User: The target is a TOBE domain-containing protein from Nocardia, possibly just one domain of it, and the binder is a nanobody.

Target sequence: MLVTLLTDMPTGKSGMVRSHGGEWPAVWVGTSPGVGGVQYDVEIEVDDEHSKIEVCGSNSPREGIYLKDEGLKVCGTVNTVYEDGIIALDLKPGNLLLEIQSQSSEMHVGQVVCVSPSVISIFPTGI

Starting nanobody: QVQLVESGGGLVQPGGSLRLSCAASGFILGIARMTWVRQAPGKGPEWIAVIKFYKSYIRTDSTKGRFTISRDNAKNTLYLQMTSLKPEDTALYYCAKVSHSDDTIDYRGPGTQVTVSS

The two are predicted to dock like this:
Amino acid sequence: MLVTLLTDMPTGKSGMVRSHGGEWPAVWVGTSPGVGGVQYDVEIEVDDEHSKIEVCGSNSPREGIYLKDEGLKVCGTVNTVYEDGIIALDLKPGNLLLEIQSQSSEMHVGQVVCVSPSVISIFPTGI
Amino acid sequence: QVQLVESGGGLVQPGGSLRLSCAASGFILGIARMTWVRQAPGKGPEWIAVIKFYKSYIRTDSTKGRFTISRDNAKNTLYLQMTSLKPEDTALYYCAKVSHSDDTIDYRGPGTQVTVSS
Repeated sequence: MLVTLLTDMPTGKSGMVRSHGGEWPAVWVGTSPGVGGVQYDVEIEVDDEHSKIEVCGSNSPREGIYLKDEGLKVCGTVNTVYEDGIIALDLKPGNLLLEIQSQSSEMHVGQVVCVSPSVISIFPTGI
Repeated sequence: QVQLVESGGGLVQPGGSLRLSCAASGFILGIARMTWVRQAPGKGPEWIAVIKFYKSYIRTDSTKGRFTISRDNAKNTLYLQMTSLKPEDTALYYCAKVSHSDDTIDYRGPGTQVTVSS
């Protein structure tokens, strides 16, 4: 997915980024420092070990990454359910792998789900 | 050019231990999502373990408590420590660089054979 860094971001350091849905904090995990004002294509990881997956109803938020008053919220459509219960989400745009093995046995392809991670890490592609 | 080369396989007795190594070049292993996969004859591939920037975990339950994934970022090398080996652990073991977003394998090595036999 495409994100713009709002500040210079050394590897392993947090900063604010902008995507289609708004601005949110991320940790930059690139081989070179991220440059403020530059747009990057990135892959995304979340700290999901203690996160609860919430199934969204018809009035739920759209897919995307949001910074709410209560913290980060990441919502996506379930694209794949792996045999060990790991799930891949489509964030429209962007993809996310949820590696929370204990909750995913109840998930179905096409459901919209949300998680509330503490940290989002971004990994630039094509650098 | 991305390259992954596994080593440390061989013949070992049941109950034995082995450490597999995966030397990576052409990318920074320490920020990649990496896996060990085993392939036994007549069986589908099994994802043993995953290591990513912040954590690692076991994916094949039968290896939990016996196998450990780790890395040395200074050497750009991935490891699989195997203990309490059983005949059913006999397989070709390979490392792979995988997508952060799903289980797509971007690059894999040729593998190293592990044979557990008395």

What is the site like?

Reply: It lies across strands and loops, mixing acidic target residues (E43, E45, D48, D84, E99) with hydrophobic ones (V29, I86, F123). All three of the nanobody's binding loops, CDR1 to CDR3, reach it. Numbering runs sequentially along each chain, with no antibody scheme. Every structure and binding effect here is computed, not measured.

User: Should Y57I, in CDR2, be avoided?

Reply: Yes, predicted binding drops sharply. Binder Y57 rests against target I86, E99 and Q101 and hydrogen-bonds to that glutamate. With isoleucine, the nanobody cannot be placed reliably, perhaps because a short, branched side chain replaces neither the ring nor its hydroxyl.

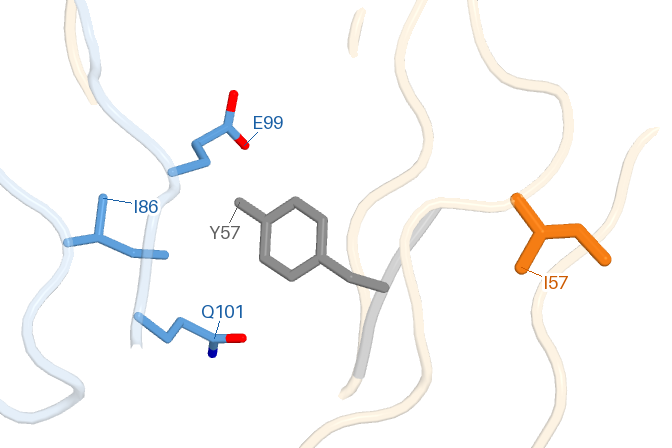
Y57I is overlaid on the earlier pose, with the old side chain gray, the new one orange, and target I86, E99 and Q101 blue. These views use one predicted model apiece and draw its polar contacts as dashes; the discussion ignores those that don't recur across predictions.

User: Would switching to the candidate with Y54R and D102S improve the design?

Reply: Yes, it is a predicted improvement, and both mutations carry forward. Binder position 54, in CDR2, only grazes target V27, V119 and S121 before and after. In CDR3, D102 brushes target Y82 and L97, and serine only the latter. These contacts don't explain the gain, though a more positive charge may suit the acidic site.

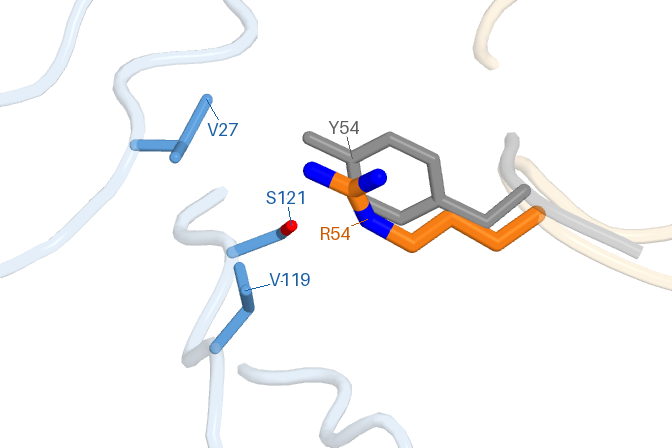
Y54R is shown with target V27, V119 and S121.

User: Is R59Y with S99N favorable or unfavorable?

Reply: Strongly unfavorable, by prediction. Binder R59 in CDR2 forms a salt bridge with target D84 and leans on target I86, while S99 in CDR3 hydrogen-bonds to target E43. The candidate has no dependable modelled arrangement. Tyrosine cannot keep a salt bridge, but either mutation could be responsible.

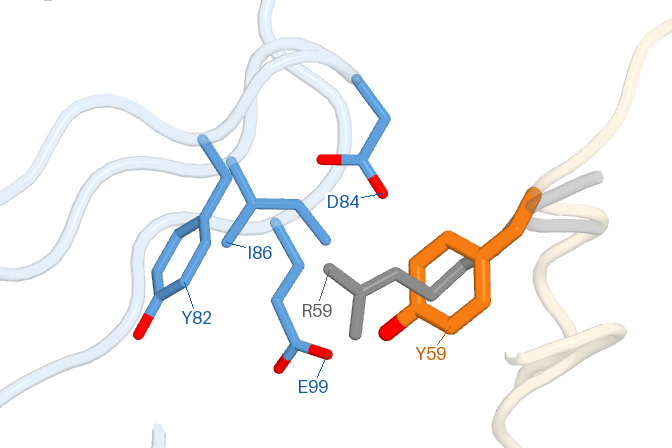
R59Y is overlaid on the earlier pose beside target Y82, D84, I86 and E99.

User: Should S99N on its own be avoided?

Reply: Yes, computed binding falls steeply, again without a trustworthy pose. Serine's hydrogen bond to target E43 may depend on a geometry that the larger asparagine cannot match. This mutation alone could account for the previous result, so the effect of R59Y remains unknown.

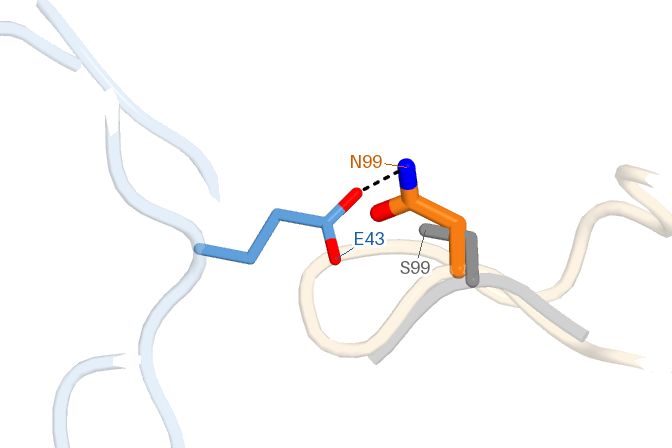
S99N is shown with target E43.

User: Would adding F53H, in CDR2, improve the best design so far?

Reply: No, it is a large predicted setback. Binder F53 sits against target V29 and F123, and histidine leaves the nanobody's placement uncertain. Its smaller, more polar ring probably suits this hydrophobic patch poorly.

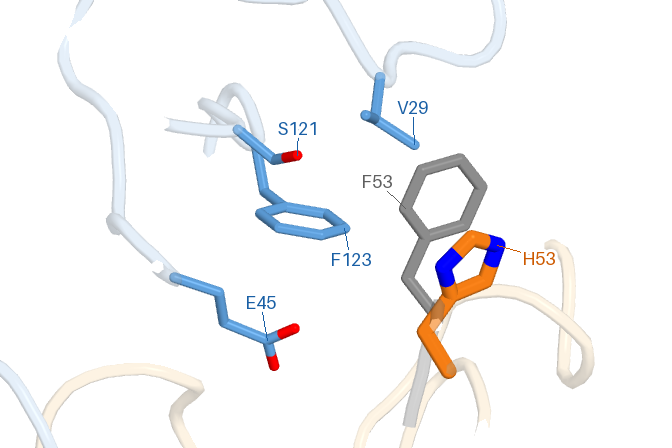
F53H appears among target V29, E45, S121 and F123.

User: Do I28E and F53M together count as favorable or unfavorable?

Reply: Unfavorable, in the predictions. Binder position 28, in CDR1, touches target T31 either way. M53 keeps the contact with target V29 but loses target F123, while binder K55 gains a salt bridge to target E99. Losing the contact between aromatic rings is a plausible cost, though I28E may contribute.

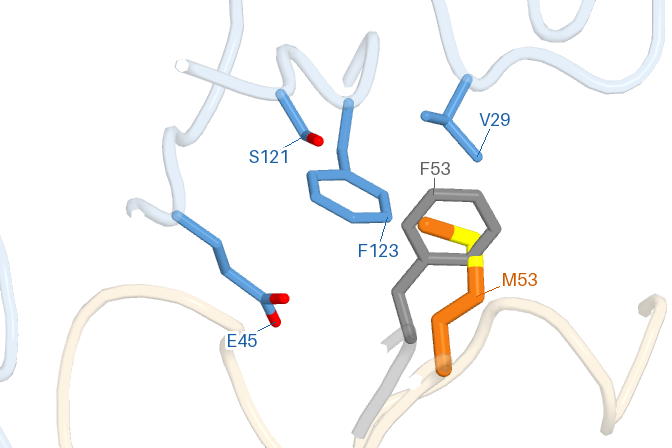
F53M appears among target V29, E45, S121 and F123.

User: Should the pair F53Y and D106Y be avoided?

Reply: No, it boosts predicted binding, and both mutations are kept. Binder Y53 still lies against target V29 and F123 and adds a backbone-mediated hydrogen bond with target E45. In CDR3, D106 has no consistent contact, whereas Y106 touches and hydrogen-bonds to target E43, which loses a hydrogen bond from binder S101. Removing a negative charge near that glutamate may also help, but neither mutation can be credited alone.

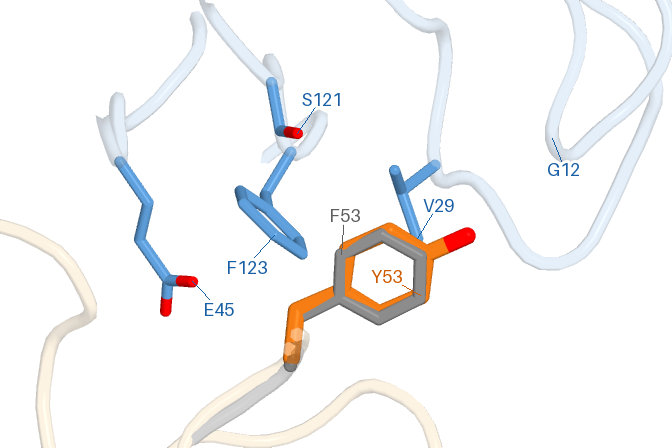
F53Y is shown with target G12, V29, E45, S121 and F123.

User: Would the candidate with R33D and S101R be a step up?

Reply: No, it is computed to be a major setback, with no reliable pose. Binder R33 in CDR1 forms a salt bridge with target E99, so aspartate would bring like charges together. S101 in CDR3 touches target N95, where arginine may be too bulky. The two effects cannot be separated here.

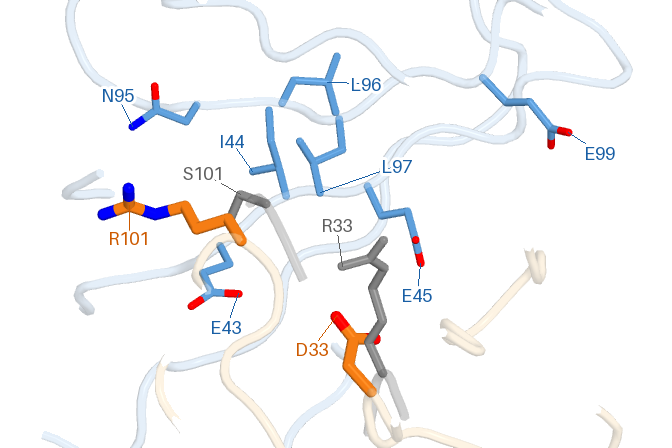
S101R and R33D are shown with target E43, I44, E45, N95, L96, L97 and E99.

User: Is Y53L with S101H favorable or unfavorable?

Reply: It is predicted to be unfavorable. Binder L53 still meets target V29 and F123, but the hydrogen bond with target E45 disappears. H101 keeps serine's contact with target N95, adds target L96, and touches and hydrogen-bonds to target E43. Those additions may fail to offset the lost tyrosine, or histidine may carry its own cost.

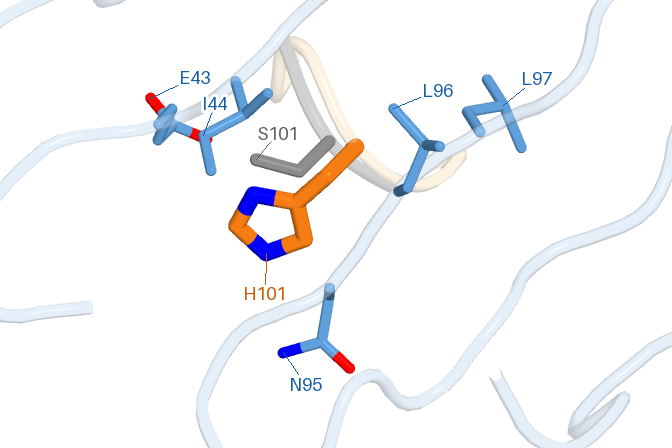
S101H is shown with target E43, I44, N95, L96 and L97.

User: Should I steer clear of K55M with S102F?

Reply: Yes, expected binding drops. Binder K55 in CDR2 forms a salt bridge with target D48 and a hydrogen bond to the backbone of target E99. Methionine trades these for contact with target E49. S102 skims target L97, whereas F102 rests on target N95.

Elsewhere, binder Y106 lets go of target E43, although binder K52, R54 and S101 gain contacts with target V46, V119 and E43, respectively. Losing a positive charge among acidic residues is one likely cost.

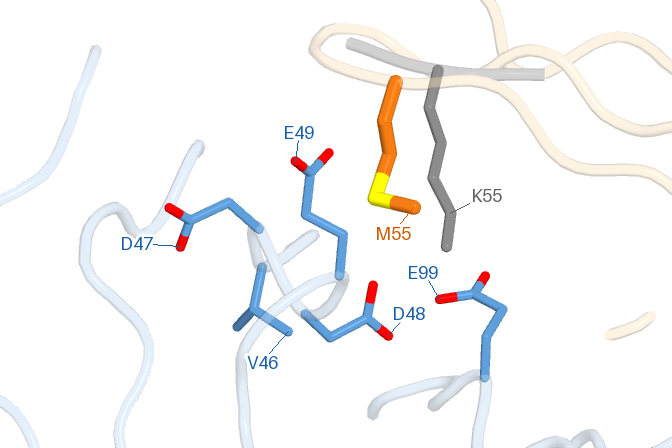
K55M appears beside target V46, D47, D48, E49 and E99.

User: Would swapping the best design so far for the K55R candidate help?

Reply: Yes, it is a modelled improvement, and it carries forward. Arginine keeps the salt bridge with target D48 and the hydrogen bond to the backbone of target E99, and it also lies against target E49. Its broader charged group seems to cover more of this acidic loop while preserving what lysine offers.

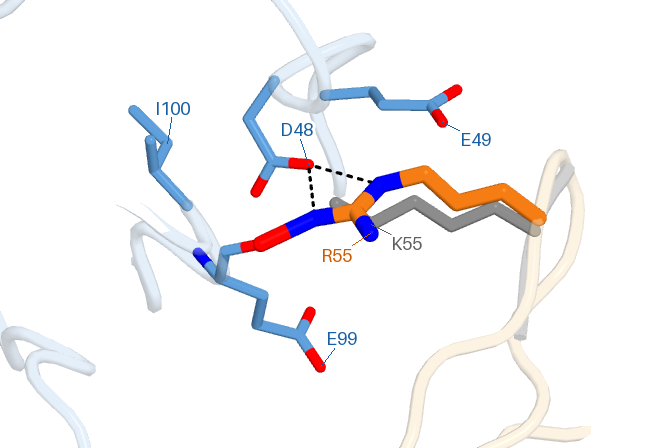
K55R appears beside target D48, E49, E99 and I100.

User: Are S99F and D103L, both in CDR3, favorable or unfavorable together?

Reply: Unfavorable, as computed. Binder F99 touches target E43 without serine's hydrogen bond. L103 settles against target Y82, I86 and L97, a patch that aspartate hardly reaches. Binder K52 gains a hydrogen bond to the backbone of target V46, and binder S101 bonds to target E43, but Y106 loses its hold there. The added hydrophobic contact may not repay the rearrangement around that glutamate.

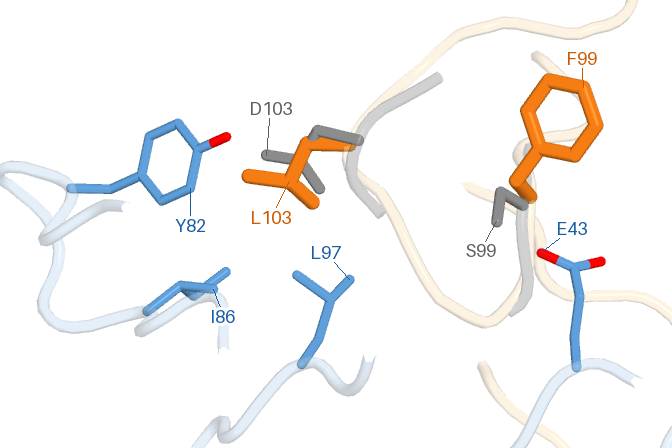
D103L and S99F are shown with target E43, Y82, I86 and L97.

User: Is Y57R a mutation to avoid?

Reply: Yes, predicted binding falls a long way. Arginine still contacts target I86, E99 and Q101, replacing tyrosine's hydrogen bond with bonds to the backbone of target D84 and E99. Binder R59 gains packing against target D84, but binder K52 loses its packing and R55 its hydrogen bond at target E99. These shifts don't fully explain so large a drop. Another positive charge may crowd an already basic loop.

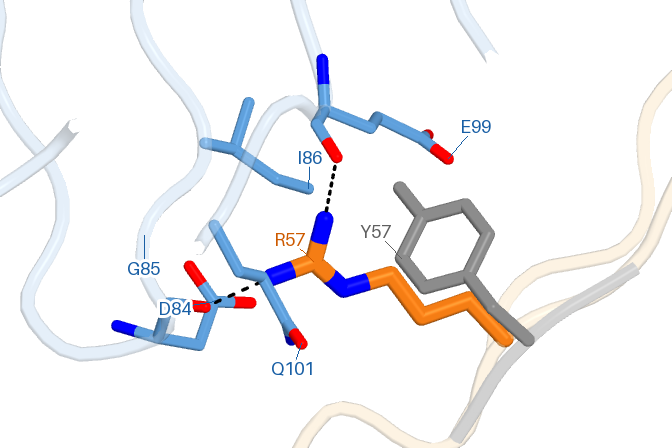
Y57R is shown with target D84, G85, I86, E99 and Q101.

User: Would I31V with V50K make a better candidate?

Reply: No, a large setback is predicted. Binder position 31, in CDR1, touches target V29 either way. In CDR2, V50 only grazes target E99, whereas K50 forms a salt bridge with target D84 and meets target I86. Binder K52, Y53 and R55 also gain contacts.

However, binder K52 loses its salt bridge to target E99, Y57 leaves target I86, and I28 leaves target T31. The new lysine may displace useful neighbors, though I31V could share the blame.

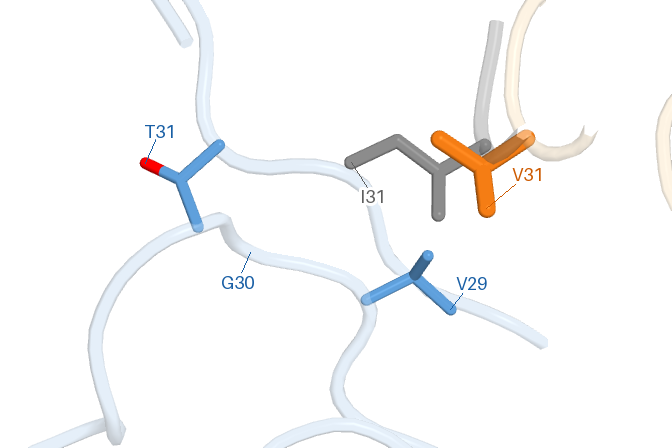
I31V appears beside target V29, G30 and T31.

User: Is R54F with Y106H favorable or unfavorable?

Reply: The prediction is unfavorable. Binder R54 by now rests against target V119, as does phenylalanine, though without the charge. H106 has no lasting contact, giving up tyrosine's packing and hydrogen bond at target E43. Binder Y53 also loses its bond with target E45. Binder S101 gains a bond to target E43 and R59 gains packing on target D84, apparently too little to compensate.

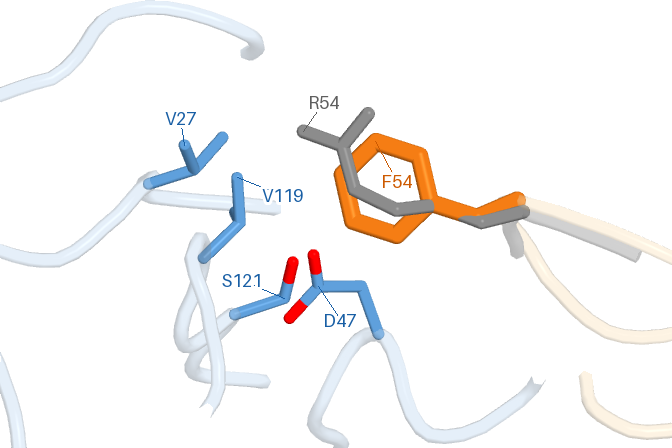
R54F is shown with target V27, D47, V119 and S121.

User: Should Y53G be avoided?

Reply: Yes, computed binding drops heavily, and no convincing pose emerges. Glycine removes the ring that covers target V29 and F123 and may loosen CDR2, putting the hydrogen bond with target E45 at risk too.

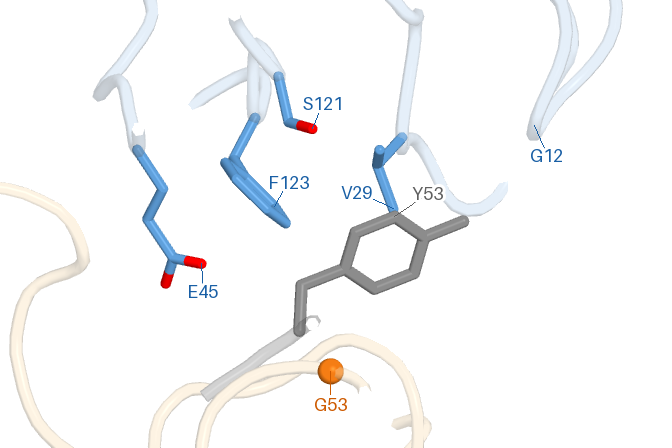
Y53G is overlaid on the earlier pose beside target G12, V29, E45, S121 and F123.

User: Which design ranks best overall?

Reply: The one carrying F53Y, Y54R, K55R, D102S and D106Y. It is predicted to bind far better than the start, with a confidently modelled interface.

Its sequence: QVQLVESGGGLVQPGGSLRLSCAASGFILGIARMTWVRQAPGKGPEWIAVIKYRRSYIRTDSTKGRFTISRDNAKNTLYLQMTSLKPEDTALYYCAKVSHSSDTIYYRGPGTQVTVSS

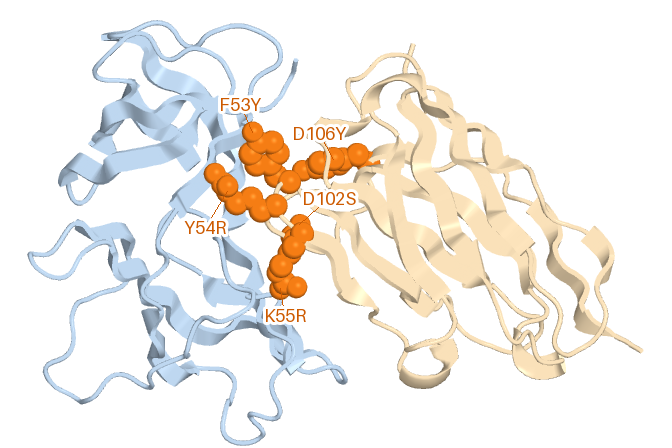
The whole complex shows the target in pale blue and the binder in pale orange, with side chains that differ from the start as orange spheres.

User: What does this target want from a binder?

Reply: The predictions favor well-placed positive charges facing its acids: binder R33 and K52 at target E99, K52 and R55 at target D48, and R59 at target D84. They also favor tyrosines that combine packing with hydrogen bonding, at binder position 53 over target V29 and F123, and at 57 against target I86 and E99. In CDR3, the preferred design surrounds target E43 with a small S99 and the polar rings of H100 and Y106, while I28 and I31 in CDR1 supply hydrophobic contact.

The predictions argue against histidine or glycine at binder position 53, isoleucine or arginine at 57, and asparagine at 99. More tentatively, since those mutations come in pairs, they disfavor reversing the charge at 33, removing it at 55, or dislodging Y106. Extra charge or bulk is not expected to help when it unsettles the contacts that already carry the interface.